Mutating a minibinder against a tail completion protein

The target is a tail completion protein, or possibly one domain of it: MIYDVKELVYATLDSIPEISGHISPQYPDEMTEFPCVVYSTEHAAYFKDSNQEEQQTQWTFTIDIFGQGSLDDIQNEIIGKFEPMGFKYTAVDQNLNGISRIGITFRGIVDNGLLHVFEN

The starting binder is: MEHFSPEQKKAQKEVVKTVRELYKKHANSPLPLTRASGIPVIAFMMRKAGFKVSSKDLNEMLDEALQ

Co-folded model of the target and the binder:
């Protein structure tokens, strides 16, 4: 059984007041309000046991924050939620004709038995 | 988009042109625009021009920009 990191990512983001209710998965159909967040997740088997049961899963999730002006507080809240779980991240900021964007990529290997990030 | 006022049609054309240029400008950057990231950009630019557009129209504008 694979731990549902996609649900974890959504619930974690939605707990942050500044962006709650403005979070969309990979393809936002209804988002029009700034600041907003678009996220996507992907995963791949990291370790399968002798029964071909996936015991560890590599997860990567990308979080795009859009807004006007500084996004530092939102970025820091997001990092402060995921980094203690054990996910490592990189972040890039960008200006799109006056729209601020920060892209954060989190990566980690999740142990599906222990239901938390397995640091390596 | 066929039922839009002339003012809205003009704004849509300008936004599509701007977004097309942003995709090209950032194509080789460490943070390229994806389909998912283009929708919030289009929506914001249309709203600055005074127009709230449907999800369907946002996707049509993005399709045009990505041609």
């Amino acid at each position: 059984m694979i731990y549902d990191v996609k649900e974890l990512v959504y619930a974690t983001l939605d707990s942050i007041p500044e962006i709650s209710g403005h979070i969309s998965p990979q393809y936002p159909d209804e988002m029009t309000e700034f600041p907003c967040v678009v996220y996507s997740t992907e995963h791949a088997a990291y370790f399968k046991d002798s029964n071909q049961e996936e015991q560890q899963t590599q997860w990567t999730f990308t979080i795009d924050i859009f807004g006007q002006g500084s996004l530092d507080d939102i970025q820091n809240e997001i990092i402060g939620k995921f980094e203690p779980m054990g996910f490592k991240y990189t972040a890039v900021d960008q200006n799109l004709n006056g729209i601020s964007r920060i892209g954060i990529t989190f990566r980690g290997i999740v142990d599906n038995g222990l239901l938390h990030v397995f640091e390596n | 988009m066929e039922h839009f006022s002339p003012e809205q049609k003009k704004a849509q054309k300008e936004v599509v042109k701007t977004v097309r240029e942003l995709y090209k400008k950032h194509a080789n950057s460490p943070l390229p625009l994806t389909r998912a990231s283009g929708i919030p950009v289009i929506a914001f630019m249309m709203r600055k021009a005074g127009f709230k557009v449907s999800s369907k129209d946002l996707n049509e504008m993005l399709d045009e920009a990505l041609q």

All structures and changes in binding described here are computed from predicted interfaces, and none is measured.

The first mutant, R35K+M45Y, is predicted to bind about as tightly as the starting design. Both positions lie in the binder's second helix, and neither arginine nor lysine at 35 keeps steady contact with the target. Y45 preserves the methionine's packing against target I99 and adds hydrogen bonds to the backbone of L96 and N97. These bring no evident net benefit, so the starting design remains the running best.

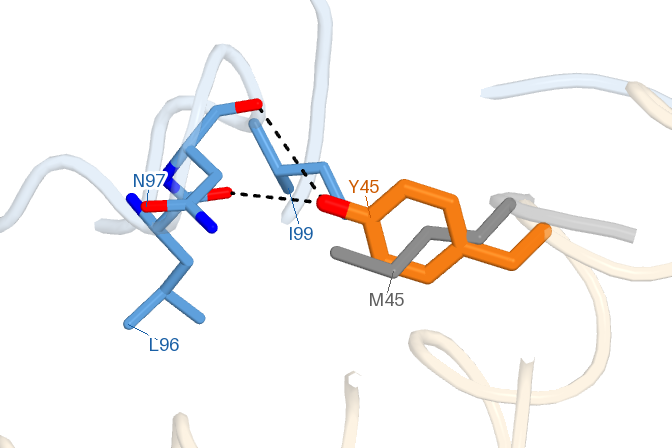
M45Y beside target L96, N97 and I99, with the old side chain gray, the new one orange and target residues blue. Here and below, any dashes link polar atoms that lie close in one sampled model; the description keeps to bonds found in a majority of the models.

With L31S+F44V, predicted affinity decreases sharply, and the binder cannot be placed reliably. Binder L31, in the loop between the first two helices, had rested on target strand residues V92, Q94, R101 and G103, with backbone hydrogen bonds to Q94 and R101. Binder F44, in the second helix, had met target F34, Q68 and I99. Both mutations remove nonpolar surface, and this pair alone cannot separate their effects.

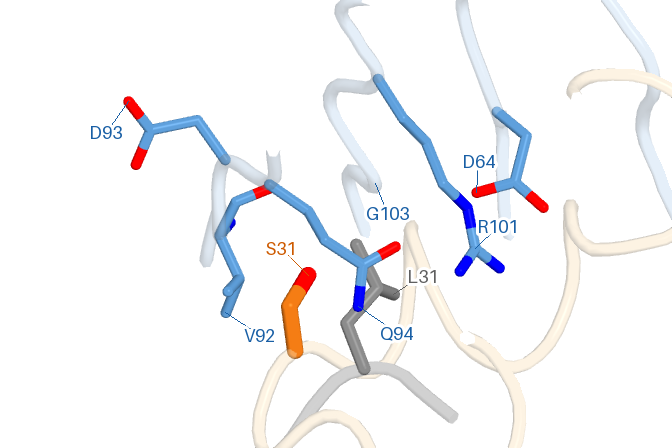
L31S laid onto the earlier pose, near target V92, Q94, R101 and G103.

L31R+I39S also ranks far lower than the running best, with no dependable binding orientation. Binder I39 had no steady target contact, so suspicion falls on the long, charged arginine replacing leucine next to target R101. Serine at 39 could also weaken the second helix.

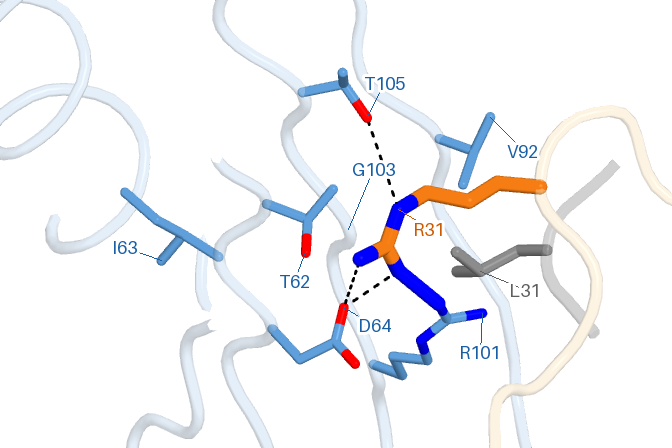
L31R among target T62, D64, V92, R101 and T105.

The modelled interaction gets weaker with R35I+R47N. The mutant's placement is uncertain, and the old contacts explain little: binder R35 had no consistent partner, and R47 only grazed target T32 and E33. Losing positive charge near an acidic target loop is one possible cause.

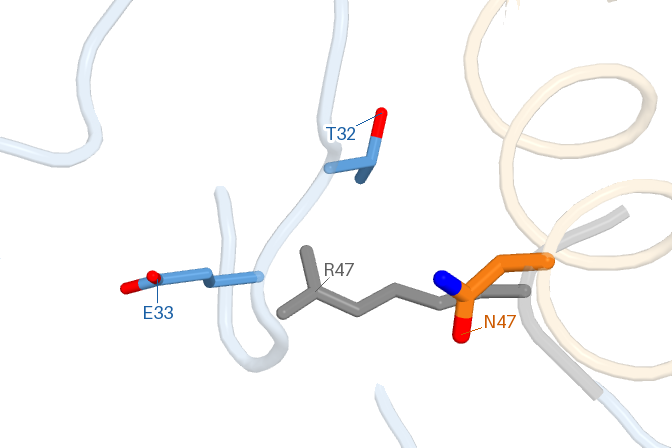
R47N next to target T32 and E33.

T18E+L31D is predicted to bind much more weakly, and no convincing complex emerges. Binder T18, in the first helix, had only brushed target N97. Aspartate at 31 brings a charge to where leucine covered target V92 and G103, which probably carries a desolvation cost. Serine, arginine and aspartate here all accompany large losses, though each comes with a second mutation.

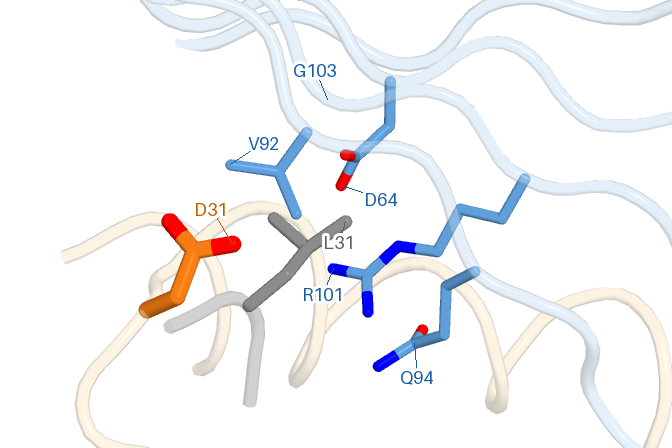
L31D laid onto the earlier pose, with target D64, V92, Q94, R101 and G103.

For P40V+F44H, predicted affinity increases greatly. In the second helix, P40 had contacted only target F66, whereas V40 reaches M31, F34, F66 and I99. Binder H44 keeps target F34 and I99 but lets go of Q68. Elsewhere, binder S29 replaces H26 as a hydrogen-bond partner of target Q94, and binder A36 gains target V38. Valine plausibly fills the hydrophobic patch better while restoring a backbone NH to the helix, although its effect is not isolated. Both mutations pass into the new running best.

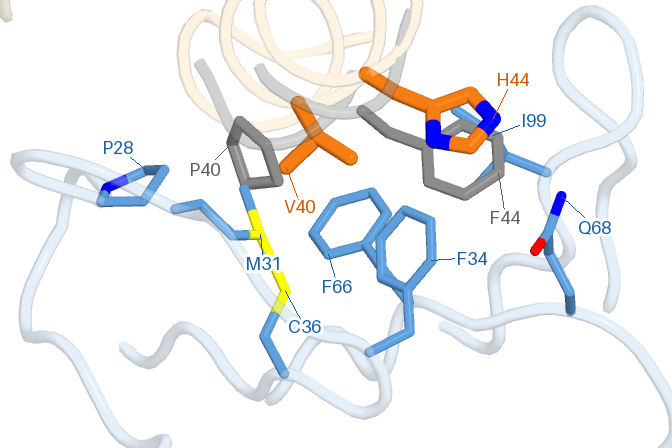
P40V+F44H with target M31, F34, F66, Q68 and I99.

A43I+H44F is predicted to bind more tightly still. The restored phenylalanine sits against target F34, and I43 skims the target loop at D29, E30 and T32, where alanine had grazed M31. Binder V40 trades target M31 for P28, binder S37 gains target R101, and the hydrogen bond to target Q94 returns from binder S29 to H26. Neither new side chain adds firm contacts, so the gain may reflect how the whole helix settles. The running best now carries P40V+A43I.

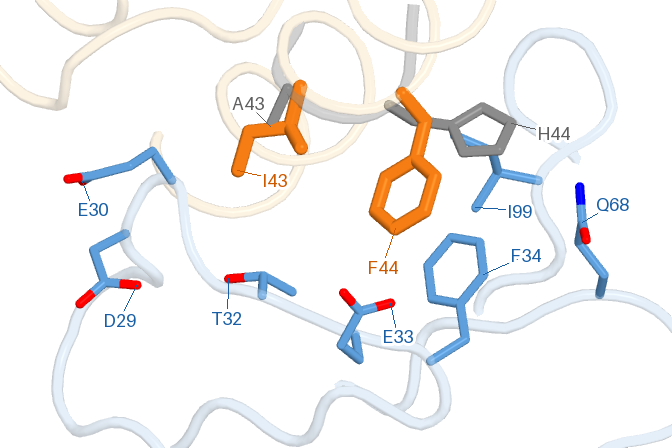
A43I+H44F beside target D29, E30, T32, F34 and I99.

L22I+L31N ranks far lower. The binder adopts a different pose, in which position 22 of its first helix loses target L96 and N31 hydrogen-bonds to the backbone of target L114 and L115, away from the leucine's site. A polar amide seems unable to hold the loop in its old place.

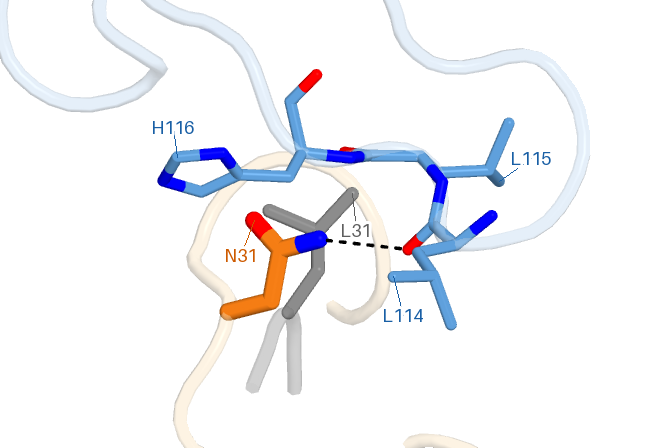
L31N near target L114, L115 and H116, with the old binder laid onto the new pose.

With L31N+N59Q, the modelled interaction gets much weaker, and this time no pose is trustworthy. Binder N59, in the third helix, had only a glancing contact with target Y27. L31N now accompanies a large loss with two different partners, strengthening the inference that leucine anchors the loop.

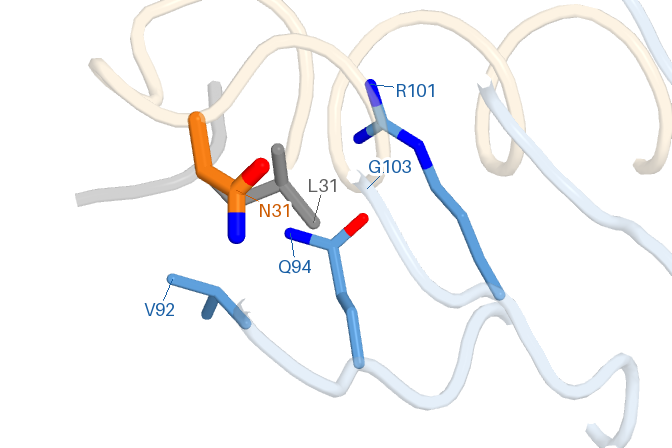
L31N laid onto the earlier pose, against target V92, Q94, R101 and G103.

Predicted affinity decreases with A36V+V40Y. On the second helix, V36 keeps target V38 and exchanges Y27 for P28. Binder Y40 hydrogen-bonds to target S24 and spreads onto T32, C36 and V38, but loses I99. The tyrosine touches more of the target without the design benefiting, perhaps because these larger side chains keep the helix from seating closely.

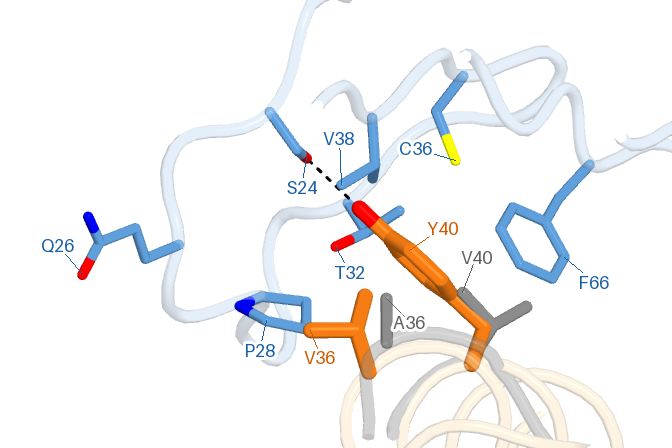
A36V+V40Y among target S24, P28, T32, C36, V38 and F66.

V41P+F44R is predicted to bind far more weakly, and its position on the target is unresolved. Binder V41 had leaned on target L96, and binder F44 on target F34. Proline at 41 could distort the second helix, while arginine brings charge to a hydrophobic patch. Either might account for the loss.

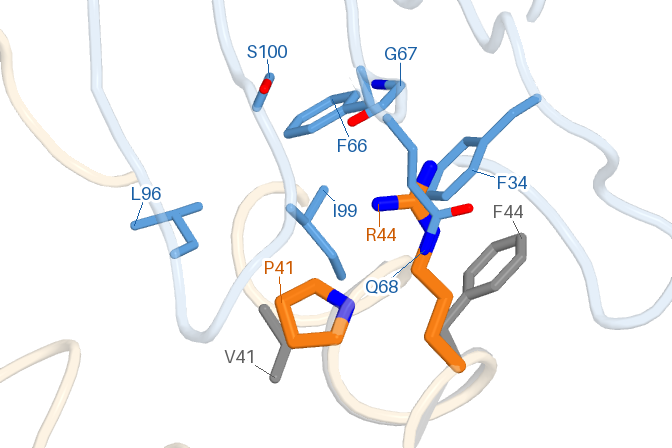
V41P+F44R laid onto the earlier pose, near target F34, F66, L96 and I99.

F44V+S54Y leaves predicted affinity essentially unchanged, and the running best stays. V44 still meets target F34 and also reaches I99, while binder loop position 54 only grazes target E30 with either side chain. An aromatic ring at 44 thus appears dispensable here, which points to L31S as the likelier cause of the earlier loss with L31S+F44V.

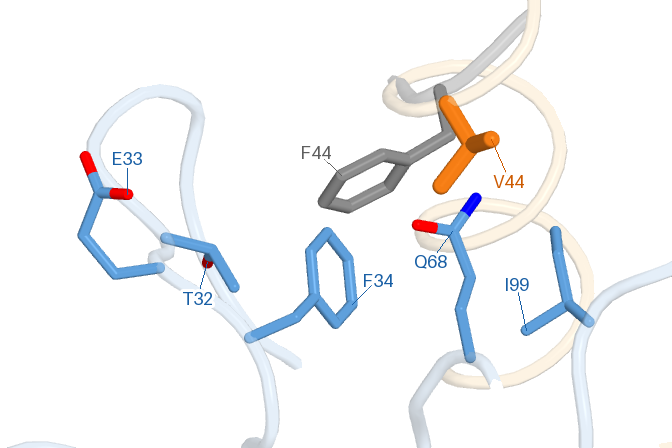
F44V with target T32, F34, Q68 and I99.

The modelled interaction gets stronger with L22I+L33P. I22 retains the contact with target L96, whereas P33, in the loop, gives up leucine's packing there and only skirts Q94, L96 and R101. The rest of the loop adjusts: binder S29 takes over the hydrogen bond to target Q94, and binder P30 meets target V92. Binder L31 regains its backbone hydrogen bond to target R101, though it loses packing against Q94 and R101. Proline may stiffen the loop in a shape suited to the target strands, but neither mutation is tested alone. Both enter the running best.

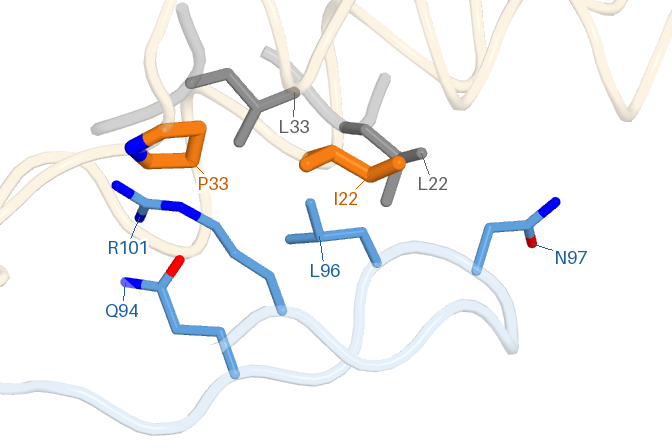
L22I+L33P beside target Q94, L96, N97 and R101.

P30N+N59M ranks about level with the running best and is not kept. N30 loses the proline's contact with target V92, while M59 settles against target Y27. Binder S55 and L58 also engage target E30. Gains around the third helix may offset losses in the loop, or both may matter little.

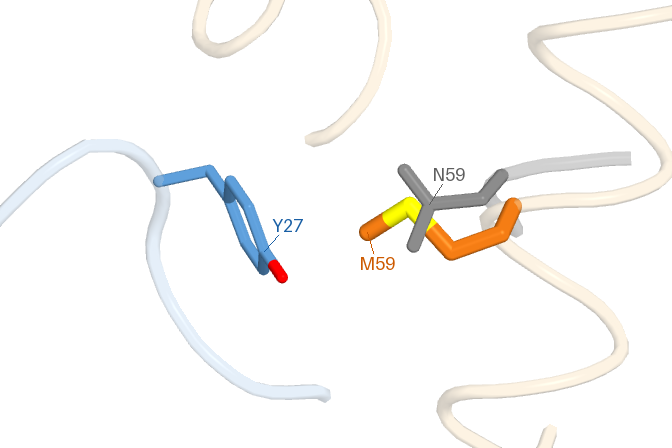
N59M next to target Y27.

With I22M+A36W, predicted affinity decreases steeply. M22 still contacts target L96. W36 keeps the alanine's partners, target V38 and F66, but exchanges Y27 for P25. Meanwhile binder I39 and V40 both lose target P28, and binder F44 loses target T32. This pattern suggests that the bulky indole wedges the second helix away from the target loop.

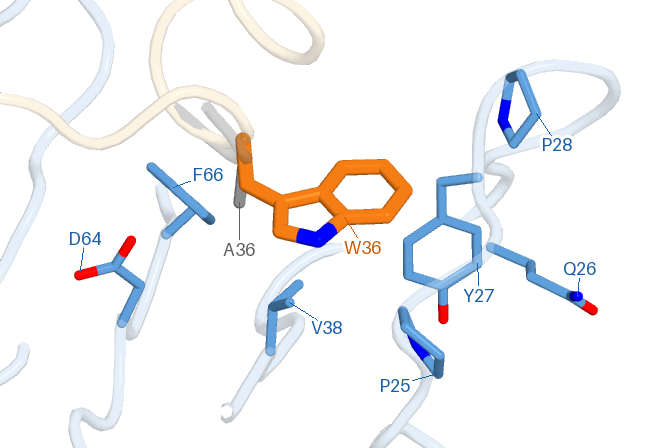
A36W among target P25, Y27, P28, V38 and F66.

P32E+N59V is predicted to bind much more weakly. The contacts do not explain it: E32 keeps the backbone hydrogen bond to target R101, and position 59 remains at the fringe of target Y27. Losing proline may loosen the binder's loop, and valine may suit the third helix poorly.

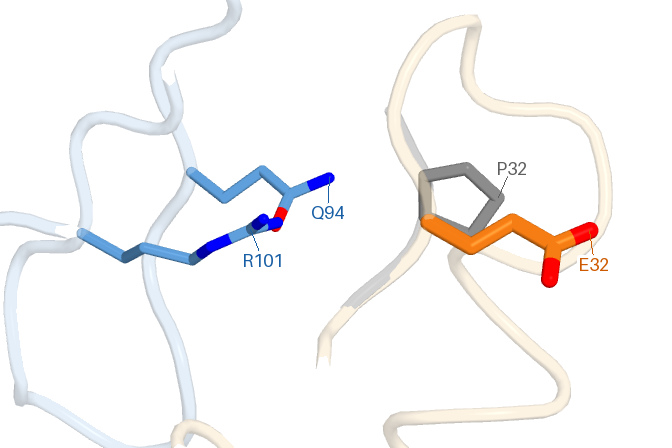
P32E near target Q94 and R101.

S29V+P33S makes the modelled interaction far weaker. Valine cannot supply the serine's side-chain hydrogen bond to target Q94, and S33 has only a faint contact with target D64. Between them, binder P30 and L31 both lose target V92, and L31 loses its backbone hydrogen bond to target Q94. The loop seems to peel off the strands, whether from the missing hydroxyl at 29, added flexibility at 33, or both.

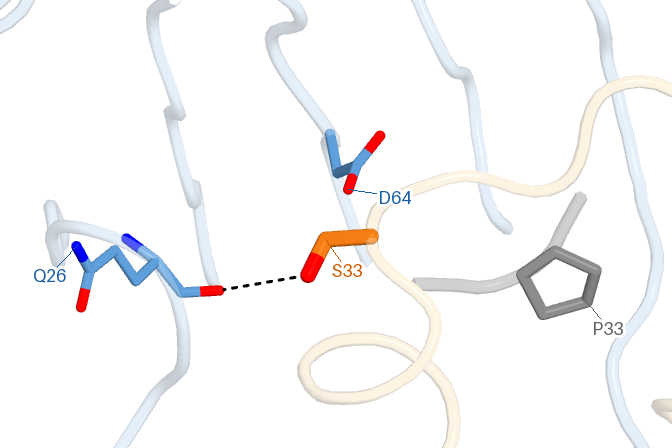
P33S near target Q26 and D64, with the old binder laid onto the new pose.

A36Y+I39L ranks far lower than the running best. Y36 adds target P28 to the alanine's contacts with Y27, V38 and F66, but binder positions 39 and 40 lose their hold on P28, and binder F44 leaves target T32. The same losses occur with tryptophan at 36, so crowding is a reasonable inference, although L39 may contribute.

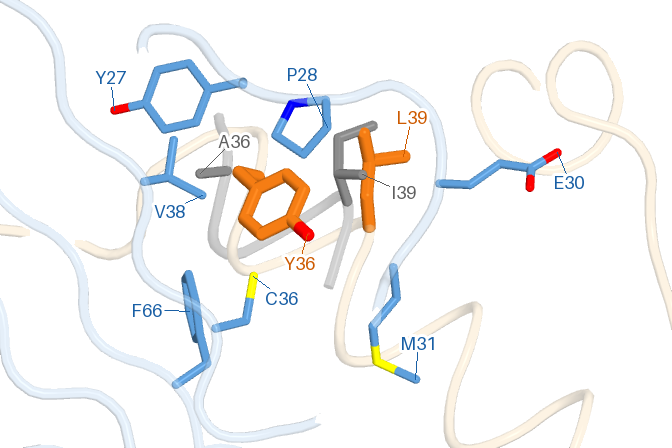
A36Y+I39L with target Y27, P28, M31, V38 and F66.

The best design overall carries L22I+L33P+P40V+A43I and is predicted to bind far more tightly than the start, in a confidently modelled pose: MEHFSPEQKKAQKEVVKTVREIYKKHANSPLPPTRASGIVVIIFMMRKAGFKVSSKDLNEMLDEALQ

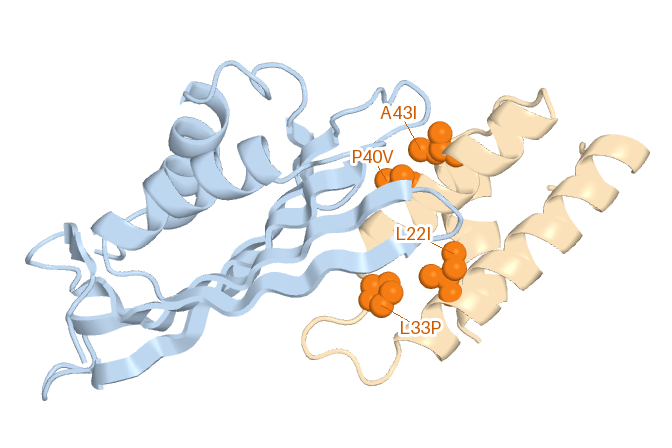
The final complex, with the target pale blue, the binder pale orange and the side chains of L22I+L33P+P40V+A43I as orange spheres.

The predictions favor a binder that lays a well-ordered loop across the target's strands. Leucine at binder position 31 appears central, covering target V92, G103, I104 and T105 while its backbone hydrogen-bonds to Q94 and R101. Every mutant with a polar or charged residue there ranks far lower. Around it, the favored loop has serine at 29 to bond with target Q94, and prolines at 32 and 33, probably to hold its shape. Binder T34 and S37 add hydrogen bonds to target D64 and R101, respectively, though neither is varied. An aliphatic side chain at binder position 22 covers target L96.

On the second helix, the predictions favor nonpolar side chains of modest size: alanine at 36 against target Y27, V38 and F66, and valine at 40 against target P28, F34, F66 and I99. Isoleucines at 39 and 43 line the target loop from P28 to E30, and position 44 can meet target F34 with phenylalanine or, apparently, valine. Binder R47 forms a salt bridge with target E30 and seems worth keeping. Judging from paired mutations, the things to avoid are large aromatics at 36 or 40, proline at 41 together with charge at 44, and any extra contact that comes at the price of unseating the loop or the helix.